Mutating a minibinder against the copper chaperone CopZ

The starting design was a helical, 91-residue minibinder set against CopZ, a copper chaperone from the Terrabacteria group. All structures and binding effects described here came from computation rather than measurement.

Target sequence: MESTIKIEGMTCKHCQMRVEKTLSSLDGVEKVTVDLEKGLAHVQSNTSLNETILKEKIDDAGYKVISIE

Starting design: MLRRVRRLLRRLRRLARRSRRLRDQIEDFVEVVERFFERLEEGEEEMSEEEREEERREIAAYAQSILDNNPDMEREMRRILRQLLRIIRQQ

Predicted complex (target, then binder):
Amino acid sequence: MESTIKIEGMTCKHCQMRVEKTLSSLDGVEKVTVDLEKGLAHVQSNTSLNETILKEKIDDAGYKVISIE
Amino acid sequence: MLRRVRRLLRRLRRLARRSRRLRDQIEDFVEVVERFFERLEEGEEEMSEEEREEERREIAAYAQSILDNNPDMEREMRRILRQLLRIIRQQ
């Protein structure tokens, strides 16, 4: 399964690293690829992602989820 | 310079303890900034001019992102972050 997450506030390499770490810690996530210029994170997972937990974890890391597709 | 930066980072860390969200962001930021200035003090052998300029840009962007993403942070924290940002940009 693949999800595309638009994230606000992820504007630097260190920001990207924090987001990658956060998303990689979620159950079922196999691969995370970040497009820093577009503010997108592409997540490949073996289960559907819990959007509430995902938004909470990204917020705790210091960023904001704008959309999940 | 490292000594001055460490003093500012300690104060920033202390102020951030009241917020779980800011505490984690600030702890990570403090580690990154302190390492950068430690490498600067050790000299060009540890960090080439190209590496220094790249890291300076990235750390400045990191400080700016914390400021932009946390508009409700306490005034003293914002002041310290802006002071650190100025110092970083001068490197």
């Amino acid at each position: 399964m693949e999800s595309t997450i638009k994230i606000e506030g992820m504007t630097c390499k260190h920001c990207q690293m924090r987001v990658e770490k956060t998303l990689s810690s979620l159950d079922g996530v196999e691969k995370v690829t970040v497009d820093l210029e577009k503010g997108l994170a592409h997540v490949q997972s073996n289960t559907s992602l819990n959007e509430t937990i995902l938004k909470e974890k990204i917020d705790d890391a210091g960023y904001k989820v704008i959309s999940i597709e | 310079m490292l000594r001055r930066v460490r003093r500012l980072l300690r104060r920033l860390r202390r102020l951030a303890r009241r917020s779980r969200r800011l505490r984690d962001q600030i702890e990570d930021f403090v580690e990154v900034v302190e390492r950068f200035f430690e490498r600067l003090e050790e000299g060009e052998e540890e960090m080439s001019e190209e590496e220094r300029e790249e890291e300076r840009r990235e750390i400045a962007a990191y400080a700016q992102s914390i400021l932009d993403n946390n508009p409700d942070m306490e005034r003293e924290m914002r002041r310290i972050l802006r002071q650190l940002l100025r110092i970083i940009r001068q490197q």

From a binder loop, Arg20 and Arg21 formed salt bridges with target Asp60 and Asp59, respectively. On the binder's second helix, Asp24 and Asp28 paired with target Arg18, Gln25 rested on target Gly62, and Val32 met target His14. The third helix brought Glu58 to target Lys13, Tyr62 to target Cys12, His14 and Arg18, and Asn69 to the backbone of target Gly9 and Gly62.

Each step mutated the template, meaning the best design so far, and was compared with it. Mutations always refer to binder residues.

1. Tyr62→Trp and Ser65→His changed the third helix, where the tyrosine lay against target Cys12, His14 and Arg18 and the serine grazed Gly9, Thr11 and Cys15. Predicted affinity decreased. Trp62 added contact with target Cys15, and His65 reached Gly9, Cys15, Tyr63 and the Gly62 backbone. However, binder Arg20 lost its salt bridge and Asn69 its hydrogen bond to target Gly9, suggesting that the added bulk shifted the binder.

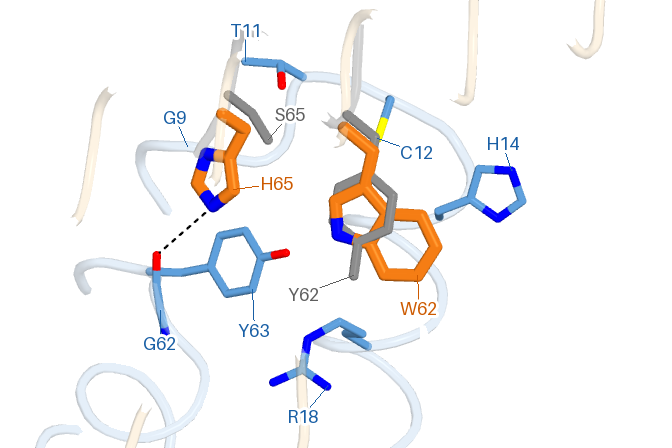
Tyr62→Trp and Ser65→His near target Gly9, Cys12, His14 and Tyr63, with old side chains gray, new ones orange and target residues blue. Dashes in these pictures mark polar contacts in a single prediction; a bond that most other predictions lack is treated as absent in the text.

2. Ala61→Glu and Ser65→Ala altered third-helix residues that only brushed the target, at Cys12 and at Gly9, Thr11 and Cys15, respectively. This variant was a better predicted binder and became the template. Both new residues stayed in light contact, while binder Asp28 lost its salt bridge and Glu58 its backbone hydrogen bond. The contacts did not explain the gain, although alanine's preference for helices may have helped.

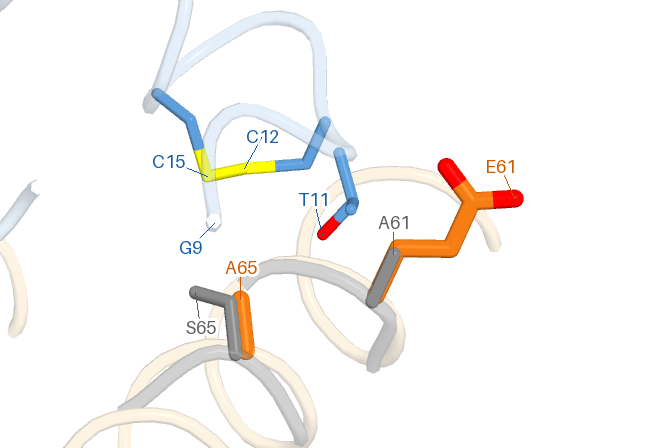
Ala61→Glu and Ser65→Ala beside target Gly9, Thr11, Cys12 and Cys15.

3. Arg20→Lys replaced the loop partner of target Asp60, and Asp24→Pro a second-helix residue now just skimming target Arg18. Predicted binding was reduced. Lys20 made no lasting contact, Pro24 remained marginal, and binder Gln25 came off target Arg18. The missing salt bridge or proline's distortion of the backbone could have been responsible.

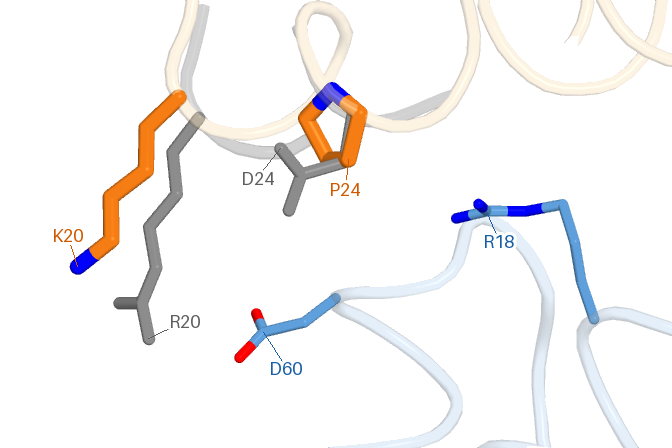
Arg20→Lys and Asp24→Pro with target Arg18 and Asp60.

4. Asp24→Glu and Glu58→Trp changed residues lightly touching target Arg18 and target Lys13 and His14, respectively. Predicted affinity fell sharply, and the binder could not be placed reliably. Trading an acid for a large aromatic ring beside a lysine was a plausible cause, though it was not isolated.

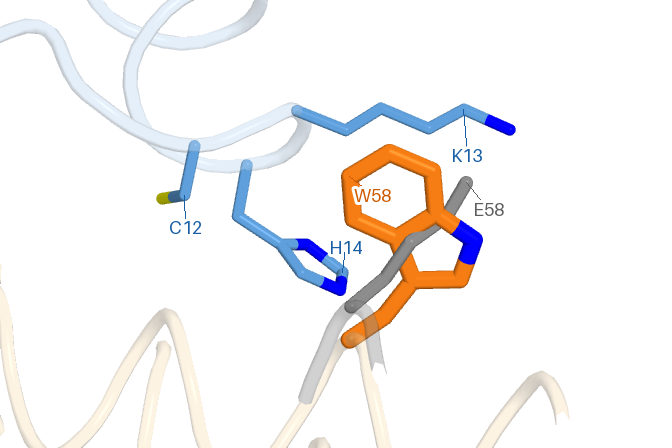
Glu58→Trp near target Cys12, Lys13 and His14.

5. Tyr62→Trp returned with Ala65→His, at positions that leaned on target Cys12 and His14 and brushed Thr11, Cys12 and Cys15, respectively. The result was a much poorer predicted binder. Trp62 reached target Arg18, binder Asp28 regained its salt bridge, and His65 hydrogen-bonded to the backbone of target Gly9 and Gly62. Binder Asn69 lost its hold on Gly9, so the histidine may simply have displaced a useful contact.

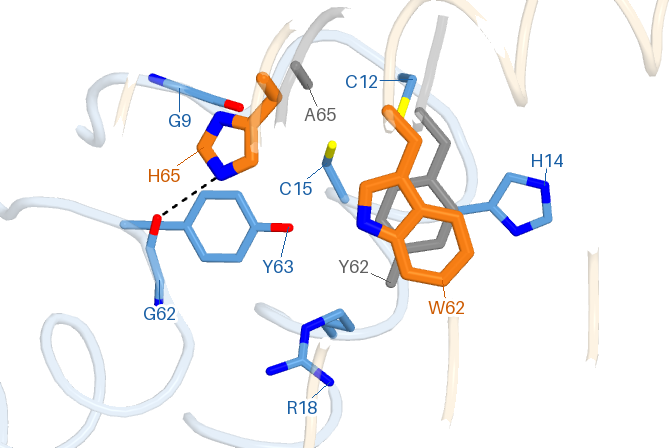
Tyr62→Trp and Ala65→His among target Gly9, Cys12, His14, Arg18 and Gly62.

6. Gln25→Arg replaced a second-helix residue resting against target Arg18, and Glu58→Gln neutralized the acid near target Lys13 and His14. The pair was predicted to diminish binding greatly, leaving no trustworthy arrangement of the complex. Both mutations made the binder more positive opposite basic target residues, which probably worked against it.

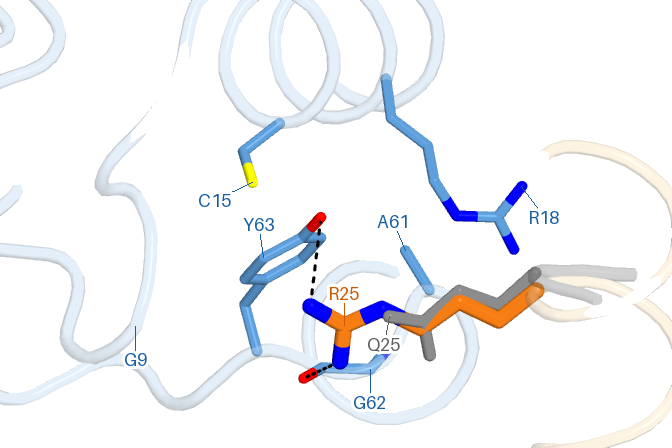
Gln25→Arg near target Arg18, Ala61, Gly62 and Tyr63.

7. Arg21→His and Tyr62→Leu came next. The arginine had formed a salt bridge with target Asp59 and hydrogen-bonded to the backbone of Asp59 and Gly62, while the tyrosine covered target Cys12 and His14. Predicted affinity was far lower, and the binder's position became uncertain. Histidine lacks arginine's reach and dependable charge, and leucine lacks a flat ring, so both patches may have weakened.

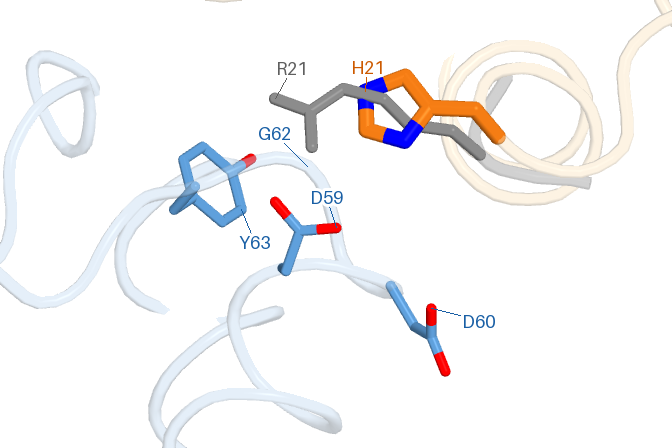
Arg21→His, laid onto the earlier design's pose, near target Asp59, Asp60 and Gly62.

8. Gln25→Phe put a ring where glutamine had met target Arg18, and Glu58→Asp shortened the acid that grazed target Lys13 and His14. Predicted binding was strongly reduced. Phe25 spread across target Arg18, Ala61, Gly62 and Tyr63, and Asp58 formed a salt bridge with Lys13. Yet binder Arg20 lost target Asp60 and Arg21 lost its hydrogen bond to target Gly62, perhaps because the ring crowded the loop.

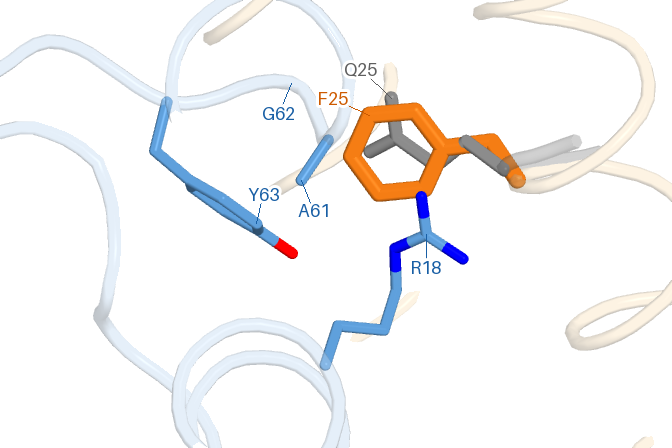
Gln25→Phe against target Arg18, Ala61, Gly62 and Tyr63.

9. Arg21→Asn and Tyr62→Ser shrank the residues that engaged target Asp59 and Gly62 and target Cys12 and His14, respectively. A far poorer predicted binder resulted, with no dependable binding position. These short, neutral side chains presumably could replace neither the salt bridge nor the aromatic surface.

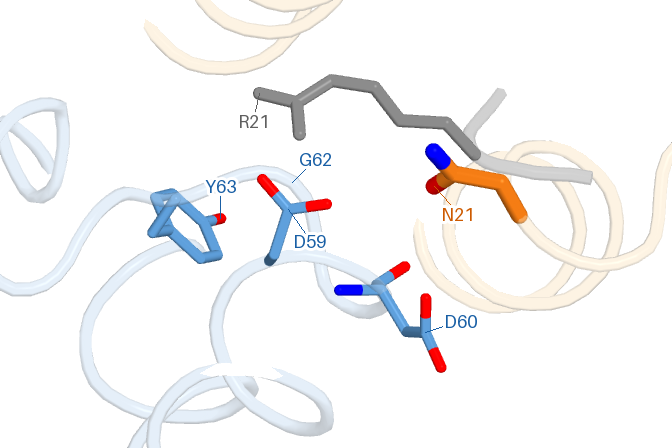
Arg21→Asn near target Asp59, Asp60 and Gly62.

10. Gln25→Lys and Glu61→Lys introduced positive charges at positions that lay against target Arg18 and brushed target Cys12, respectively. Predicted affinity decreased steeply, and the modelled placement was unreliable. As in step 6, repulsion from the basic stretch of the target, including Lys13 and Arg18, was a reasonable inference.

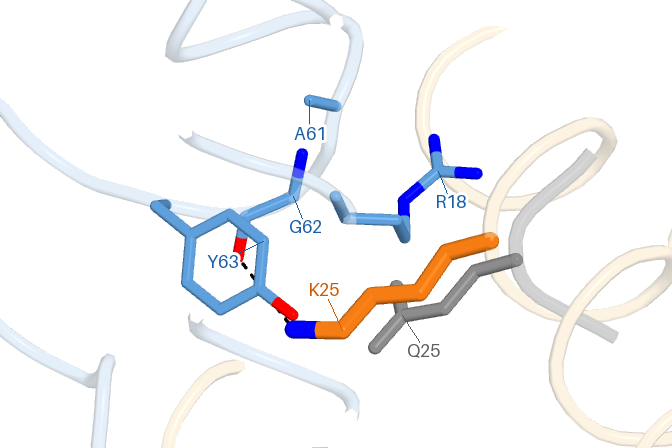
Gln25→Lys near target Arg18, Ala61 and Gly62.

11. Arg21→Lys kept the charge facing target Asp59 and Gly62, while Glu58→Trp again replaced the acid near target Lys13 and His14. Together they were predicted to diminish binding severely, and no convincing complex emerged. Lysine cannot reproduce arginine's spread of hydrogen bonds, but Trp58 had also accompanied the large drop in step 4, so either could have been responsible.

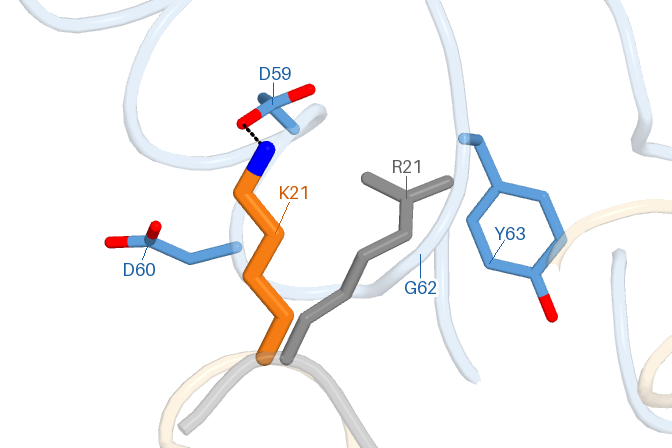
Arg21→Lys near target Asp59, Asp60 and Gly62.

12. Arg21→Tyr changed the loop residue bonded to target Asp59 and Gly62, and Asp24→Gln neutralized a light contact with target Arg18. Predicted affinity was much lower. Tyr21 lay against Asp59 without the salt bridge or backbone hydrogen bonds, and Gln24 only skimmed target Arg18, Asp60 and Ala61. Simple packing apparently could not substitute for arginine's polar interactions.

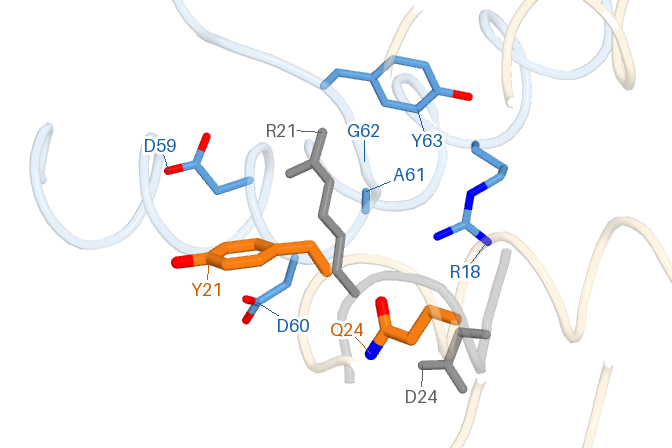
Arg21→Tyr and Asp24→Gln with target Arg18, Asp59, Asp60 and Gly62.

13. Glu27→Gln, on the second helix, and Glu76→Arg, on the fourth, changed residues with no persistent target contact. Predicted binding was essentially unchanged, and the template was kept. Neither new residue engaged the target, suggesting that added positive charge was tolerable away from the interface.

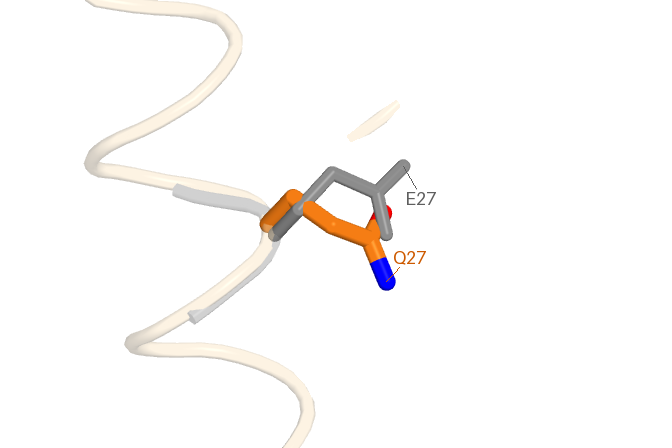
Glu27→Gln, with no target residue close enough to draw.

14. Asp24→Glu and Asp28→Asn altered second-helix acids at the fringe of target Arg18. This was a poorer predicted binder. Glu24 grazed target Arg18 and Asp60, and Asn28 settled against Arg18, while binder Gln25 lost its contact there. Removing a negative charge near the arginine, or extending one toward Asp60, may have been the cost.

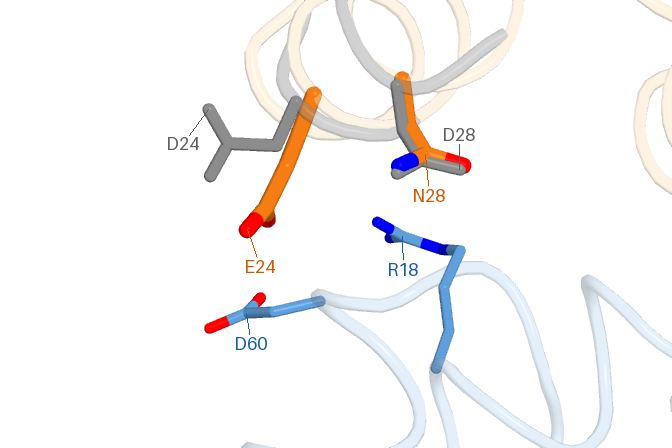
Asp24→Glu and Asp28→Asn beside target Arg18 and Asp60.

15. Arg20→Glu reversed the charge paired with target Asp60, and Tyr62→Asn removed the ring over target Cys12 and His14. Predicted affinity dropped heavily, with the binder's placement left in doubt. Repulsion between the acids and the loss of aromatic packing were both plausible causes.

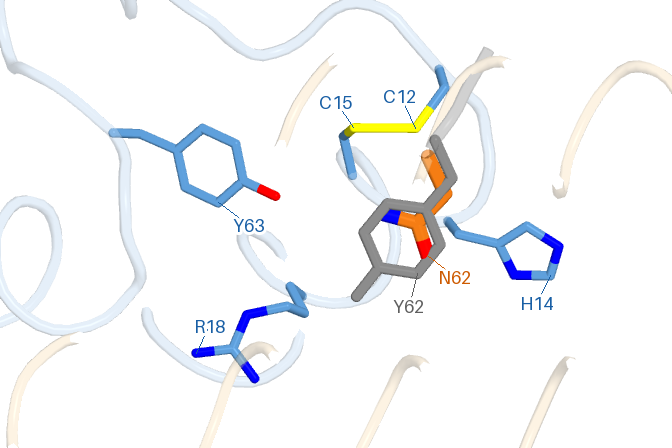
Tyr62→Asn near target Cys12, His14, Cys15 and Arg18.

16. Arg18→His, on the binder's first helix, and Arg56→Gln, on its third, replaced arginines that made no regular contact with the target. Predicted binding was improved, and this variant became the template. Neither new residue engaged the target, so direct contacts did not explain the gain; lower positive charge or a subtle change in the fold may have contributed.

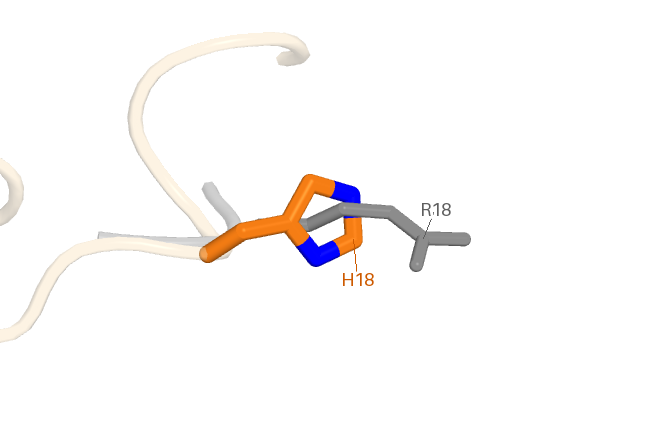
Binder Arg18→His, with no target residue close enough to draw.

The best design overall came from step 16 and carried Arg18→His, Arg56→Gln, Ala61→Glu and Ser65→Ala. It was a far better predicted binder than the starting design, with a confidently modelled interface.

Final design: MLRRVRRLLRRLRRLARHSRRLRDQIEDFVEVVERFFERLEEGEEEMSEEEREEEQREIAEYAQAILDNNPDMEREMRRILRQLLRIIRQQ

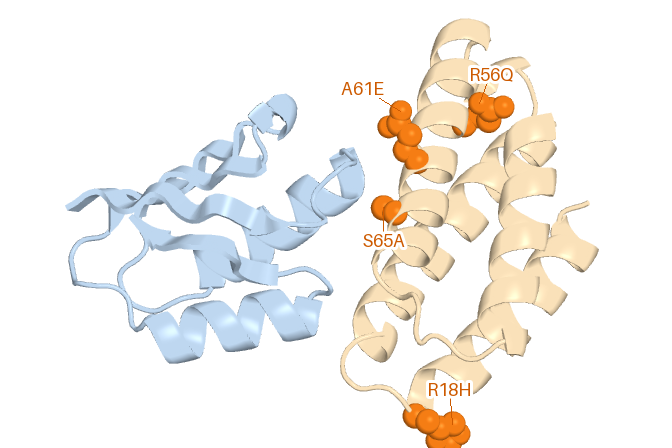
The whole final complex, with the target pale blue, the binder pale orange and side chains that differ from the start as orange spheres.

The predictions favored keeping binder Arg21, with its salt bridge to target Asp59 and hydrogen bonds to the Asp59 and Gly62 backbone, and binder Tyr62, with its ring across target Cys12, His14 and Arg18. Every variant replacing either had lower predicted affinity, although mutations always came in pairs, leaving individual effects uncertain. The rest of the final interface used a neutral, polar Gln25 against target Arg18, a small hydrophobic Val32 against His14, an acidic Glu58 paired with Lys13, and Asn69 hydrogen-bonded to the Gly9 backbone.

The predictions also favored a small residue at binder position 65 and retaining the acids near target Arg18. They argued against positive charge facing target Lys13 and Arg18, and against bulky rings at binder positions 25, 58 and 65. Extra contacts from larger side chains repeatedly came with the loss of existing hydrogen bonds or salt bridges, whereas the predicted gains came from mutations at the edge of the interface or outside it.